# Fitting a helical minibinder to a pentapeptide repeat protein

A site built largely from loops poses a mixed chemical problem. This one, on a pentapeptide repeat-containing protein from Pseudomonadota, sets greasy side chains beside histidines and acidic groups, so a binder must cover nonpolar surface without stranding polar atoms. All structures and outcomes here are computed rather than measured, with each effect judged by how a model scores the interface.

Target sequence: MLTHFRLAVFAATALVAASASQAFAFWPFGGDARLDLSPAYAGVCEDCDLSGRILTGARMTHSNFSHSDFSNAVLTRADASHSEFGGADFTQADLSRVRLIDASCPHARFDRARLAQVDARGTDFTRANFAGADVTRMNFAGADLSGADLRNARGLTQAQLDQACGDRWTRVPRGLSVQSCN

Starting binder, a 67-residue design with two helices at the interface: SFLDMTKEEFAEYFEKLLATLLRVEAKTLQKIERNGGKATDDDKKELQTVAALMAQLFAQQAEKEAQ

The predicted pose of the binder on its target:
């Protein structure tokens, strides 16, 4: 089944590749703090120091930011959909209105982050920390909160959690509950 | 530009970006499987996007090898 999809994808790819160049951008390995705002960015920026950066509206899709430092960064209205943020540090970052659709954020730190109105549909937040984060009107539909700590998150409602899933290690504020992902 | 990388730097970049793209593909295929094998329009668009990004990456590899 996967081999069949890959064969079909490669056939379509041969026809599309000649015209797709402007849809993609690249970061060099390590340390590079500059982000390309071009559409459909795809890059690698593991362990990057992006702390305190102004990245408003940045296009950061289909990219690897694992273990990067975004502490105190301003990412308001950025598009980070389909990207990897495993172990990334967003402590005190402003992520208001970020698109974070189908992203991977296992173990990410959102301590005291502003996450108001983030669209995080389908995102993996397994074991993420939201201590003191503002999650007012954040969209968790289809998100995996297994092992996540939301006990001191602000603005969290049952309606938000009803659309997500978690496990017995998911921590939520008193009076709230989350359904099992299984 | 990828042409400014050493061949060793490019190989590491290639491997890491391909891994990211394969994860996105795998997640999309999993969503299709959970939906009884029925791909939504969004699923199809995402598979096309990943395919285009992988094709560009393989084209970059071929150009790098010719360097």
């Amino acid at each position: 089944m996967l081999t069949h999809f890959r064969l079909a994808v490669f056939a379509a790819t041969a026809l599309v590749a000649a015209s797709a160049s402007q849809a993609f951008a690249f970061w060099p390995f390590g340390g590079d703090a500059r982000l390309d705002l071009s559409p459909a960015y795809a890059g690698v920026c593991e362990d990057c120091d992006l702390s305190g950066r102004i990245l408003t509206g940045a296009r950061m899709t289909h990219s690897n930011f694992s273990h990067s430092d975004f502490s105190n960064a301003v990412l308001t209205r950025a598009d980070a959909s389909h990207s990897e943020f495993g172990g990334a540090d967003f402590t005190q970052a402003d992520l208001s209105r970020v698109r974070l659709i189908d992203a991977s954020c296992p173990h990410a730190r959102f301590d005291r982050a502003r996450l108001a109105q983030v669209d995080a549909r389908g995102t993996d937040f397994t074991r993420a920390n939201f201590a003191g984060a503002d999650v007012t009107r954040m969209n968790f539909a289809g998100a995996d909160l297994s092992g996540a700590d939301l006990r001191n998150a602000r603005g969290l409602t049952q309606a938000q959690l009803d659309q997500a899933c978690g496990d017995r290690w998911t921590r939520v504020p008193r009076g709230l509950s989350v359904q099992s992902c299984n | 530009s990828f042409l400014d990388m050493t061949k060793e730097e490019f190989a590491e970049y290639f491997e890491k970006l391909l891994a990211t793209l394969l994860r996105v593909e795998a997640k999309t295929l999993q969503k299709i499987e959970r939906n009884g094998g029925k791909a939504t329009d969004d699923d199809k668009k995402e598979l096309q996007t990943v395919a285009a990004l992988m094709a560009q990456l393989f084209a970059q590899q071929a150009e790098k090898e010719a360097q």

Every substitution is in the binder, and each mutant is built on and compared with the current lead, initially the starting design.

## Opposite the target's histidine pair

Val24→Leu lengthens a helix 1 side chain that rests against target His62 and His82. The mutant is superior by the score and becomes the current lead. Leu24 touches His62 alone, and the binder shifts: its Thr20 trades target Glu84 for Asn64, its Lys27 gains a hydrogen bond to the backbone of target Asp102, and its Thr49 reaches His62, while its Tyr13 leaves target Val44. The benefit may come from this reseating as much as from leucine itself.

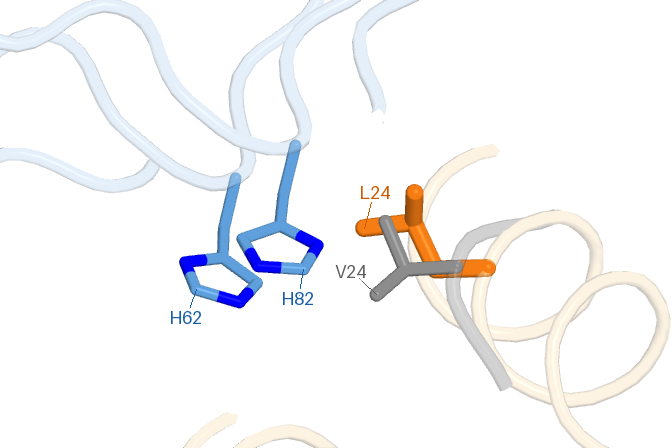
Val24→Leu beside target His62 and His82, with the old side chain gray, the new one orange and target residues blue. The close-ups each come from a single predicted structure, whose polar contacts are dashed; the text counts only contacts that most of the models share.

Glu46→His replaces a helix 2 carboxylate that hydrogen-bonds to both target histidines and lies against His82. Predicted affinity decreases sharply. The model finds no reliable placement for the binder, plausibly because an imidazole cannot reproduce the way a carboxylate accepts hydrogen bonds from two partners.

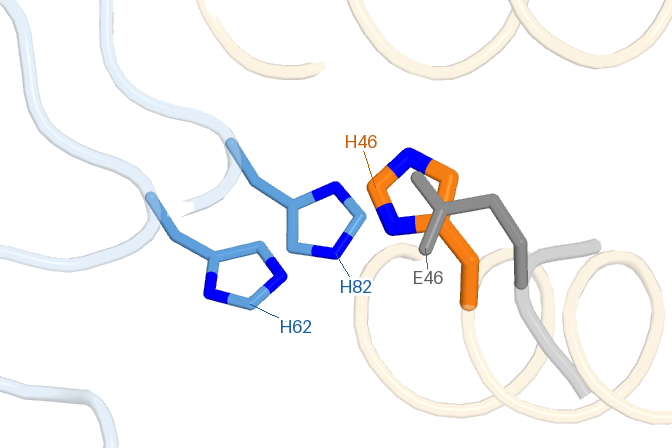
Glu46→His with target His62 and His82.

## Around the target's aromatic loop

Tyr13→Asp + Leu17→Phe alters two helix 1 positions. Tyr13 contacts target Phe26 and Phe29, and Leu17 covers target Ala42, Gly43 and Val44. The score is essentially unchanged, and the pair is not kept. In a shifted pose, Asp13 meets target Trp27, while Phe17 retains leucine's partners and adds Phe26. The new ring may compensate for the lost one, but the two effects cannot be separated.

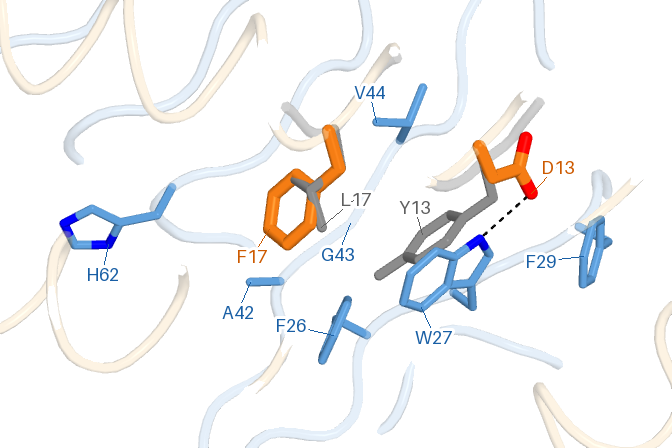
Tyr13→Asp + Leu17→Phe among target Phe26, Trp27, Phe29, Ala42, Gly43, Val44 and His62.

Tyr13→Val removes the same ring from target Phe26 and Phe29, this time leaving Leu17 in place. This mutant is far inferior by the score. Its binding mode is uncertain. Valine is short and a poor helix former, and either could matter. Since aspartate is tolerated alongside Phe17, tyrosine is not indispensable in every setting.

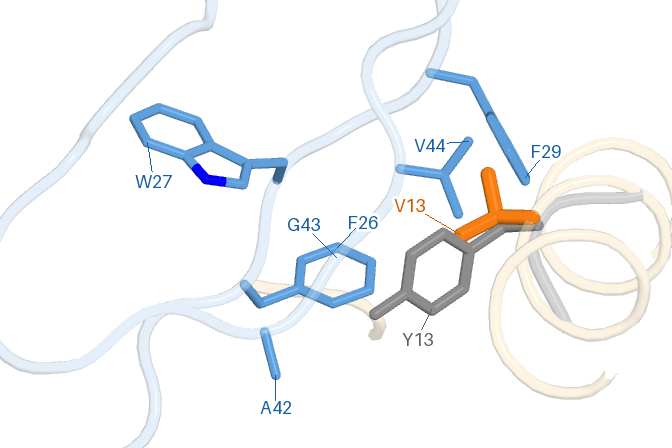
Tyr13→Val, laid onto the earlier design's pose, near target Phe26, Trp27, Phe29 and Val44.

Gln60→Phe puts a ring on helix 2 where glutamine only grazes target Phe26. Predicted affinity decreases. Phe60 finds no lasting partner, and as the binder moves, its Tyr13 loses Phe26. A nearby aromatic residue evidently does not guarantee stacking.

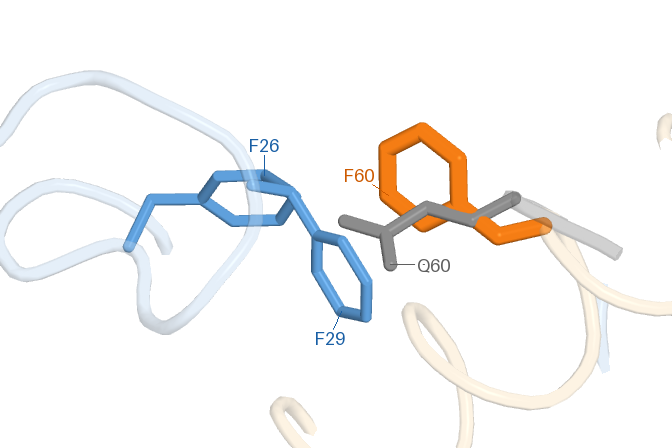
Gln60→Phe near target Phe26 and Phe29.

## Along the flanks of the helices

Leu22→Gln makes a helix 1 position polar where leucine has no consistent contact with the target. The score holds about level, and leucine stays. The pose moves, but Gln22 also lacks a regular partner, which may explain the indifference.

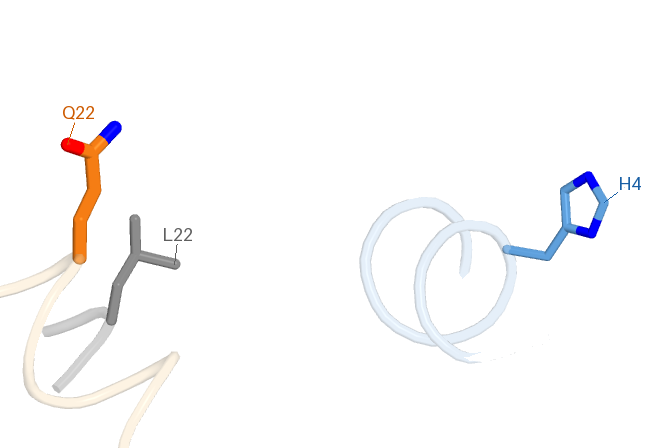
Leu22→Gln near target His4.

Lys44→Ile + Met54→Ile changes two helix 2 residues, neither in sustained contact with the target. Predicted affinity increases, and both substitutions enter the current lead. Neither isoleucine engages the target steadily, and the shifted binder loses contacts from its Tyr13, Leu17 and Gln56 to target Phe26, Ala42 and Phe24, respectively. The contacts do not explain the gain, and neither substitution can be credited alone.

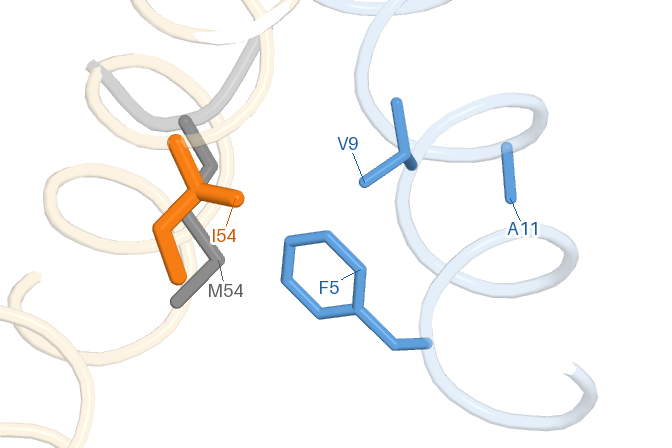
Met54→Ile, one of the two substitutions, near target Phe5, Val9 and Ala11.

Glu63→Ala removes a helix 2 charge that has no stable partner on the target. The mutant is comparable by the score and is set aside. Alanine makes no steady contact either, consistent with a position outside the interface.

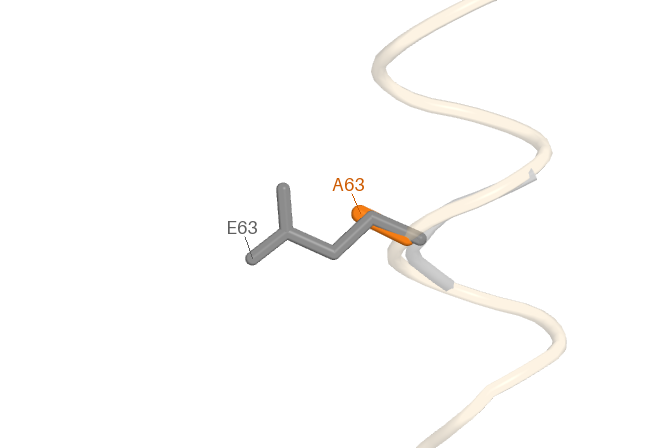
Glu63→Ala, with the old binder laid onto the new pose and no target residue close enough to draw.

## Helix 2 beside target His62

Glu46→Met exchanges the carboxylate bonded to target His62 and His82 for a flexible, nonpolar chain of similar reach. The result is much inferior by the score. No dependable pose emerges. Together with the histidine mutant, this suggests that the site needs the carboxylate's hydrogen bonding, and that filling the space is not enough.

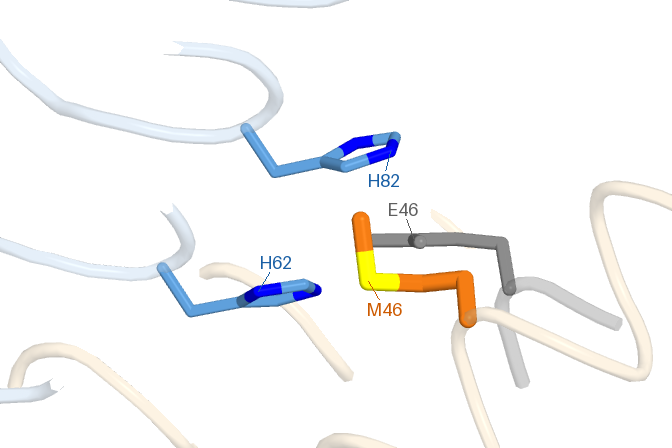
Glu46→Met with target His62 and His82.

Val50→Leu enlarges a side chain that just brushes target His62. Here predicted affinity decreases. Leu50 still only skims the histidine, although the shifted pose returns binder Tyr13 to target Phe26. The contacts offer no clear cause for the decline.

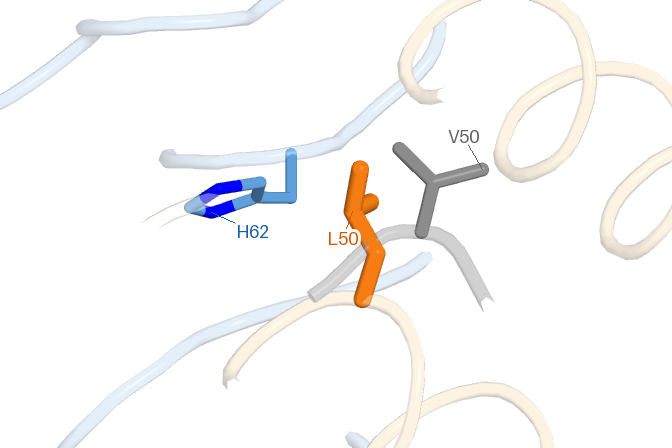
Val50→Leu beside target His62.

## Across target Val44, Glu46, His62 and Asn64

Lys16→Glu reverses the charge of a helix 1 residue that lies against target Val44 and forms a salt bridge with the target's own Glu46. Predicted affinity decreases steeply. The binder can no longer be placed with confidence, probably because an attractive charge pair has become a repulsive one.

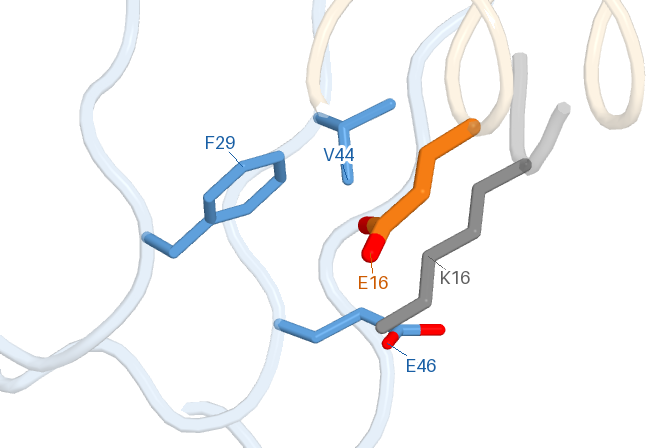
Lys16→Glu near target Phe29, Val44 and Glu46.

Thr20→Ile + Leu21→Phe adds nonpolar bulk to helix 1. Thr20 touches and hydrogen-bonds to target Asn64, while Leu21 has only slight contact with target His62. By the score, the double mutant is greatly inferior. Its pose is unresolved. Loss of the threonine hydroxyl, crowding by the new ring, or both could be responsible.

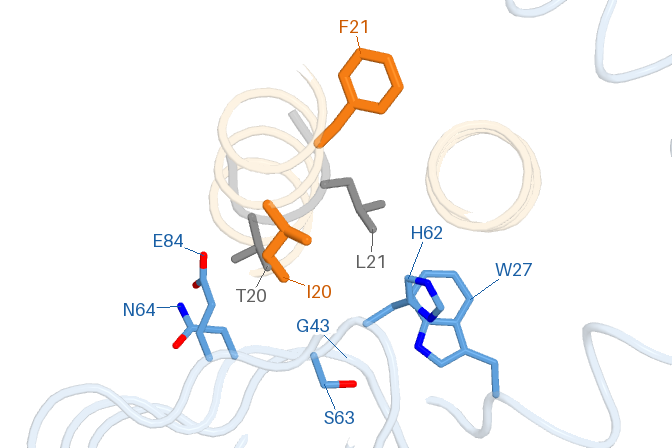
Thr20→Ile + Leu21→Phe, laid onto the earlier design's pose, near target Trp27, His62, Ser63, Asn64 and Glu84.

Leu53→Ala trims a helix 2 side chain that contacts target Trp27 and His62. The mutant proves inferior by the score. Ala53 keeps Trp27 but loses His62, suggesting that leucine's reach to the histidine is useful.

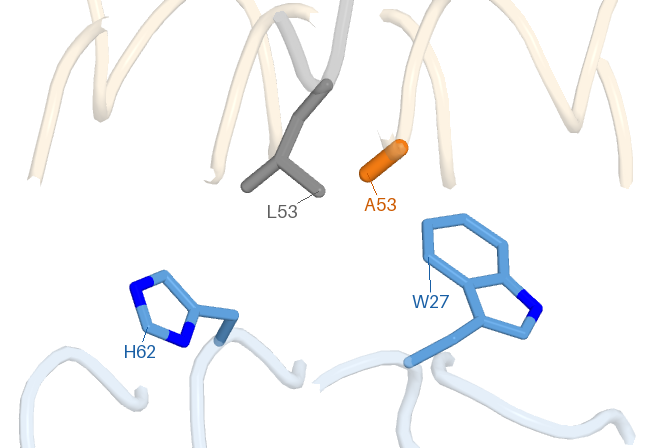
Leu53→Ala with target Trp27 and His62.

Lys16→Phe places an uncharged ring where lysine covers target Val44 and pairs with target Glu46. A large decrease in predicted affinity follows. The model settles on no trustworthy arrangement. Phenylalanine brings no repelling charge, so the two Lys16 mutants together point to loss of the salt bridge as a likely shared cause.

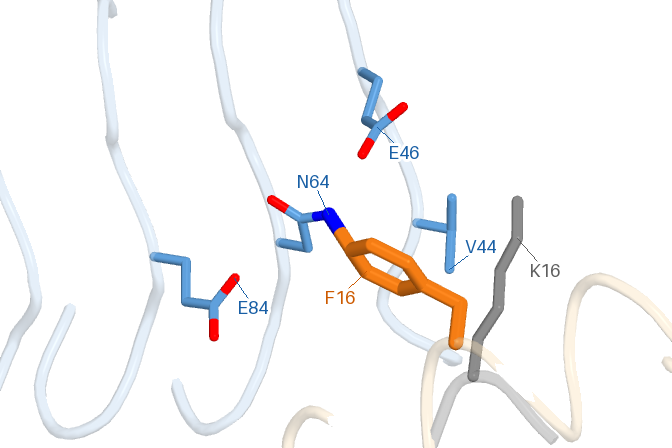
Lys16→Phe near target Val44, Glu46, Asn64 and Glu84.

Leu17→Tyr introduces a phenol where leucine now contacts target Gly43 and Val44. Predicted affinity increases, making this mutant the current lead. Tyr17 keeps both partners, adds target Ala42 and hydrogen-bonds to the backbone of target His62. The pose also shifts, bringing binder Gln56 against target Phe26. The ring probably supplies coverage and the hydroxyl an anchor. Phenylalanine lacks that hydroxyl, but it appears only with Tyr13→Asp in an earlier design, so the comparison is imperfect.

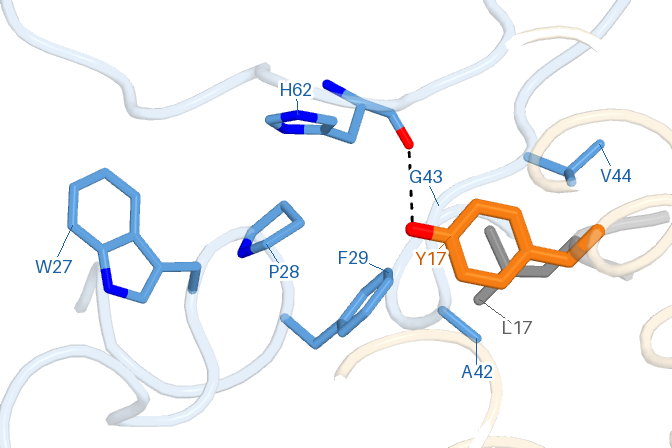
Leu17→Tyr among target Trp27, Phe29, Ala42, Gly43, Val44 and His62.

## What the target wants

The best design carries Leu17→Tyr + Val24→Leu + Lys44→Ile + Met54→Ile. It is far superior to the start by the score, and its interface is modelled with confidence.

Final binder: SFLDMTKEEFAEYFEKYLATLLRLEAKTLQKIERNGGKATDDDIKELQTVAALIAQLFAQQAEKEAQ

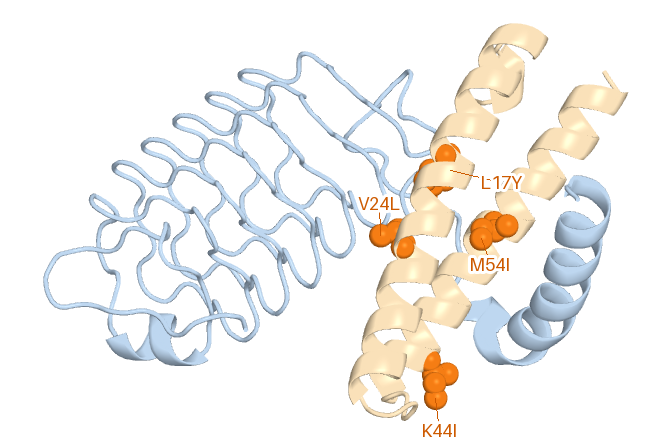
The final complex, with the target pale blue, the binder pale orange and side chains that differ from the start as orange spheres.

The predictions favor matched polar partners: a carboxylate at binder position 46 for target His62 and His82, and a positive side chain at binder position 16 for target Glu46. Binder Thr20, bonded to target Asn64, also seems worth keeping, though it is never changed alone. Binder Arg23 and Lys31 form untested salt bridges to target Glu84 and Asp102.

For packing, the predictions favor tyrosine at binder position 17, over target Ala42, Gly43 and Val44, and leucines at 24 and 53 against target His62. Binder Tyr13 rests on target Val44. In the final model, binder Leu22, Ile54 and Phe58 also reach a nonpolar patch formed by target Phe5, Val9 and Phe10, although its contribution is not established.

They argue against giving up the charges at binder positions 16 and 46, placing valine at 13, shortening 53, or combining Ile20 with Phe21. Extra bulk at the glancing positions 50 and 60 is also disfavored. Larger side chains appear most useful where they extend an existing contact and leave the polar pairings intact.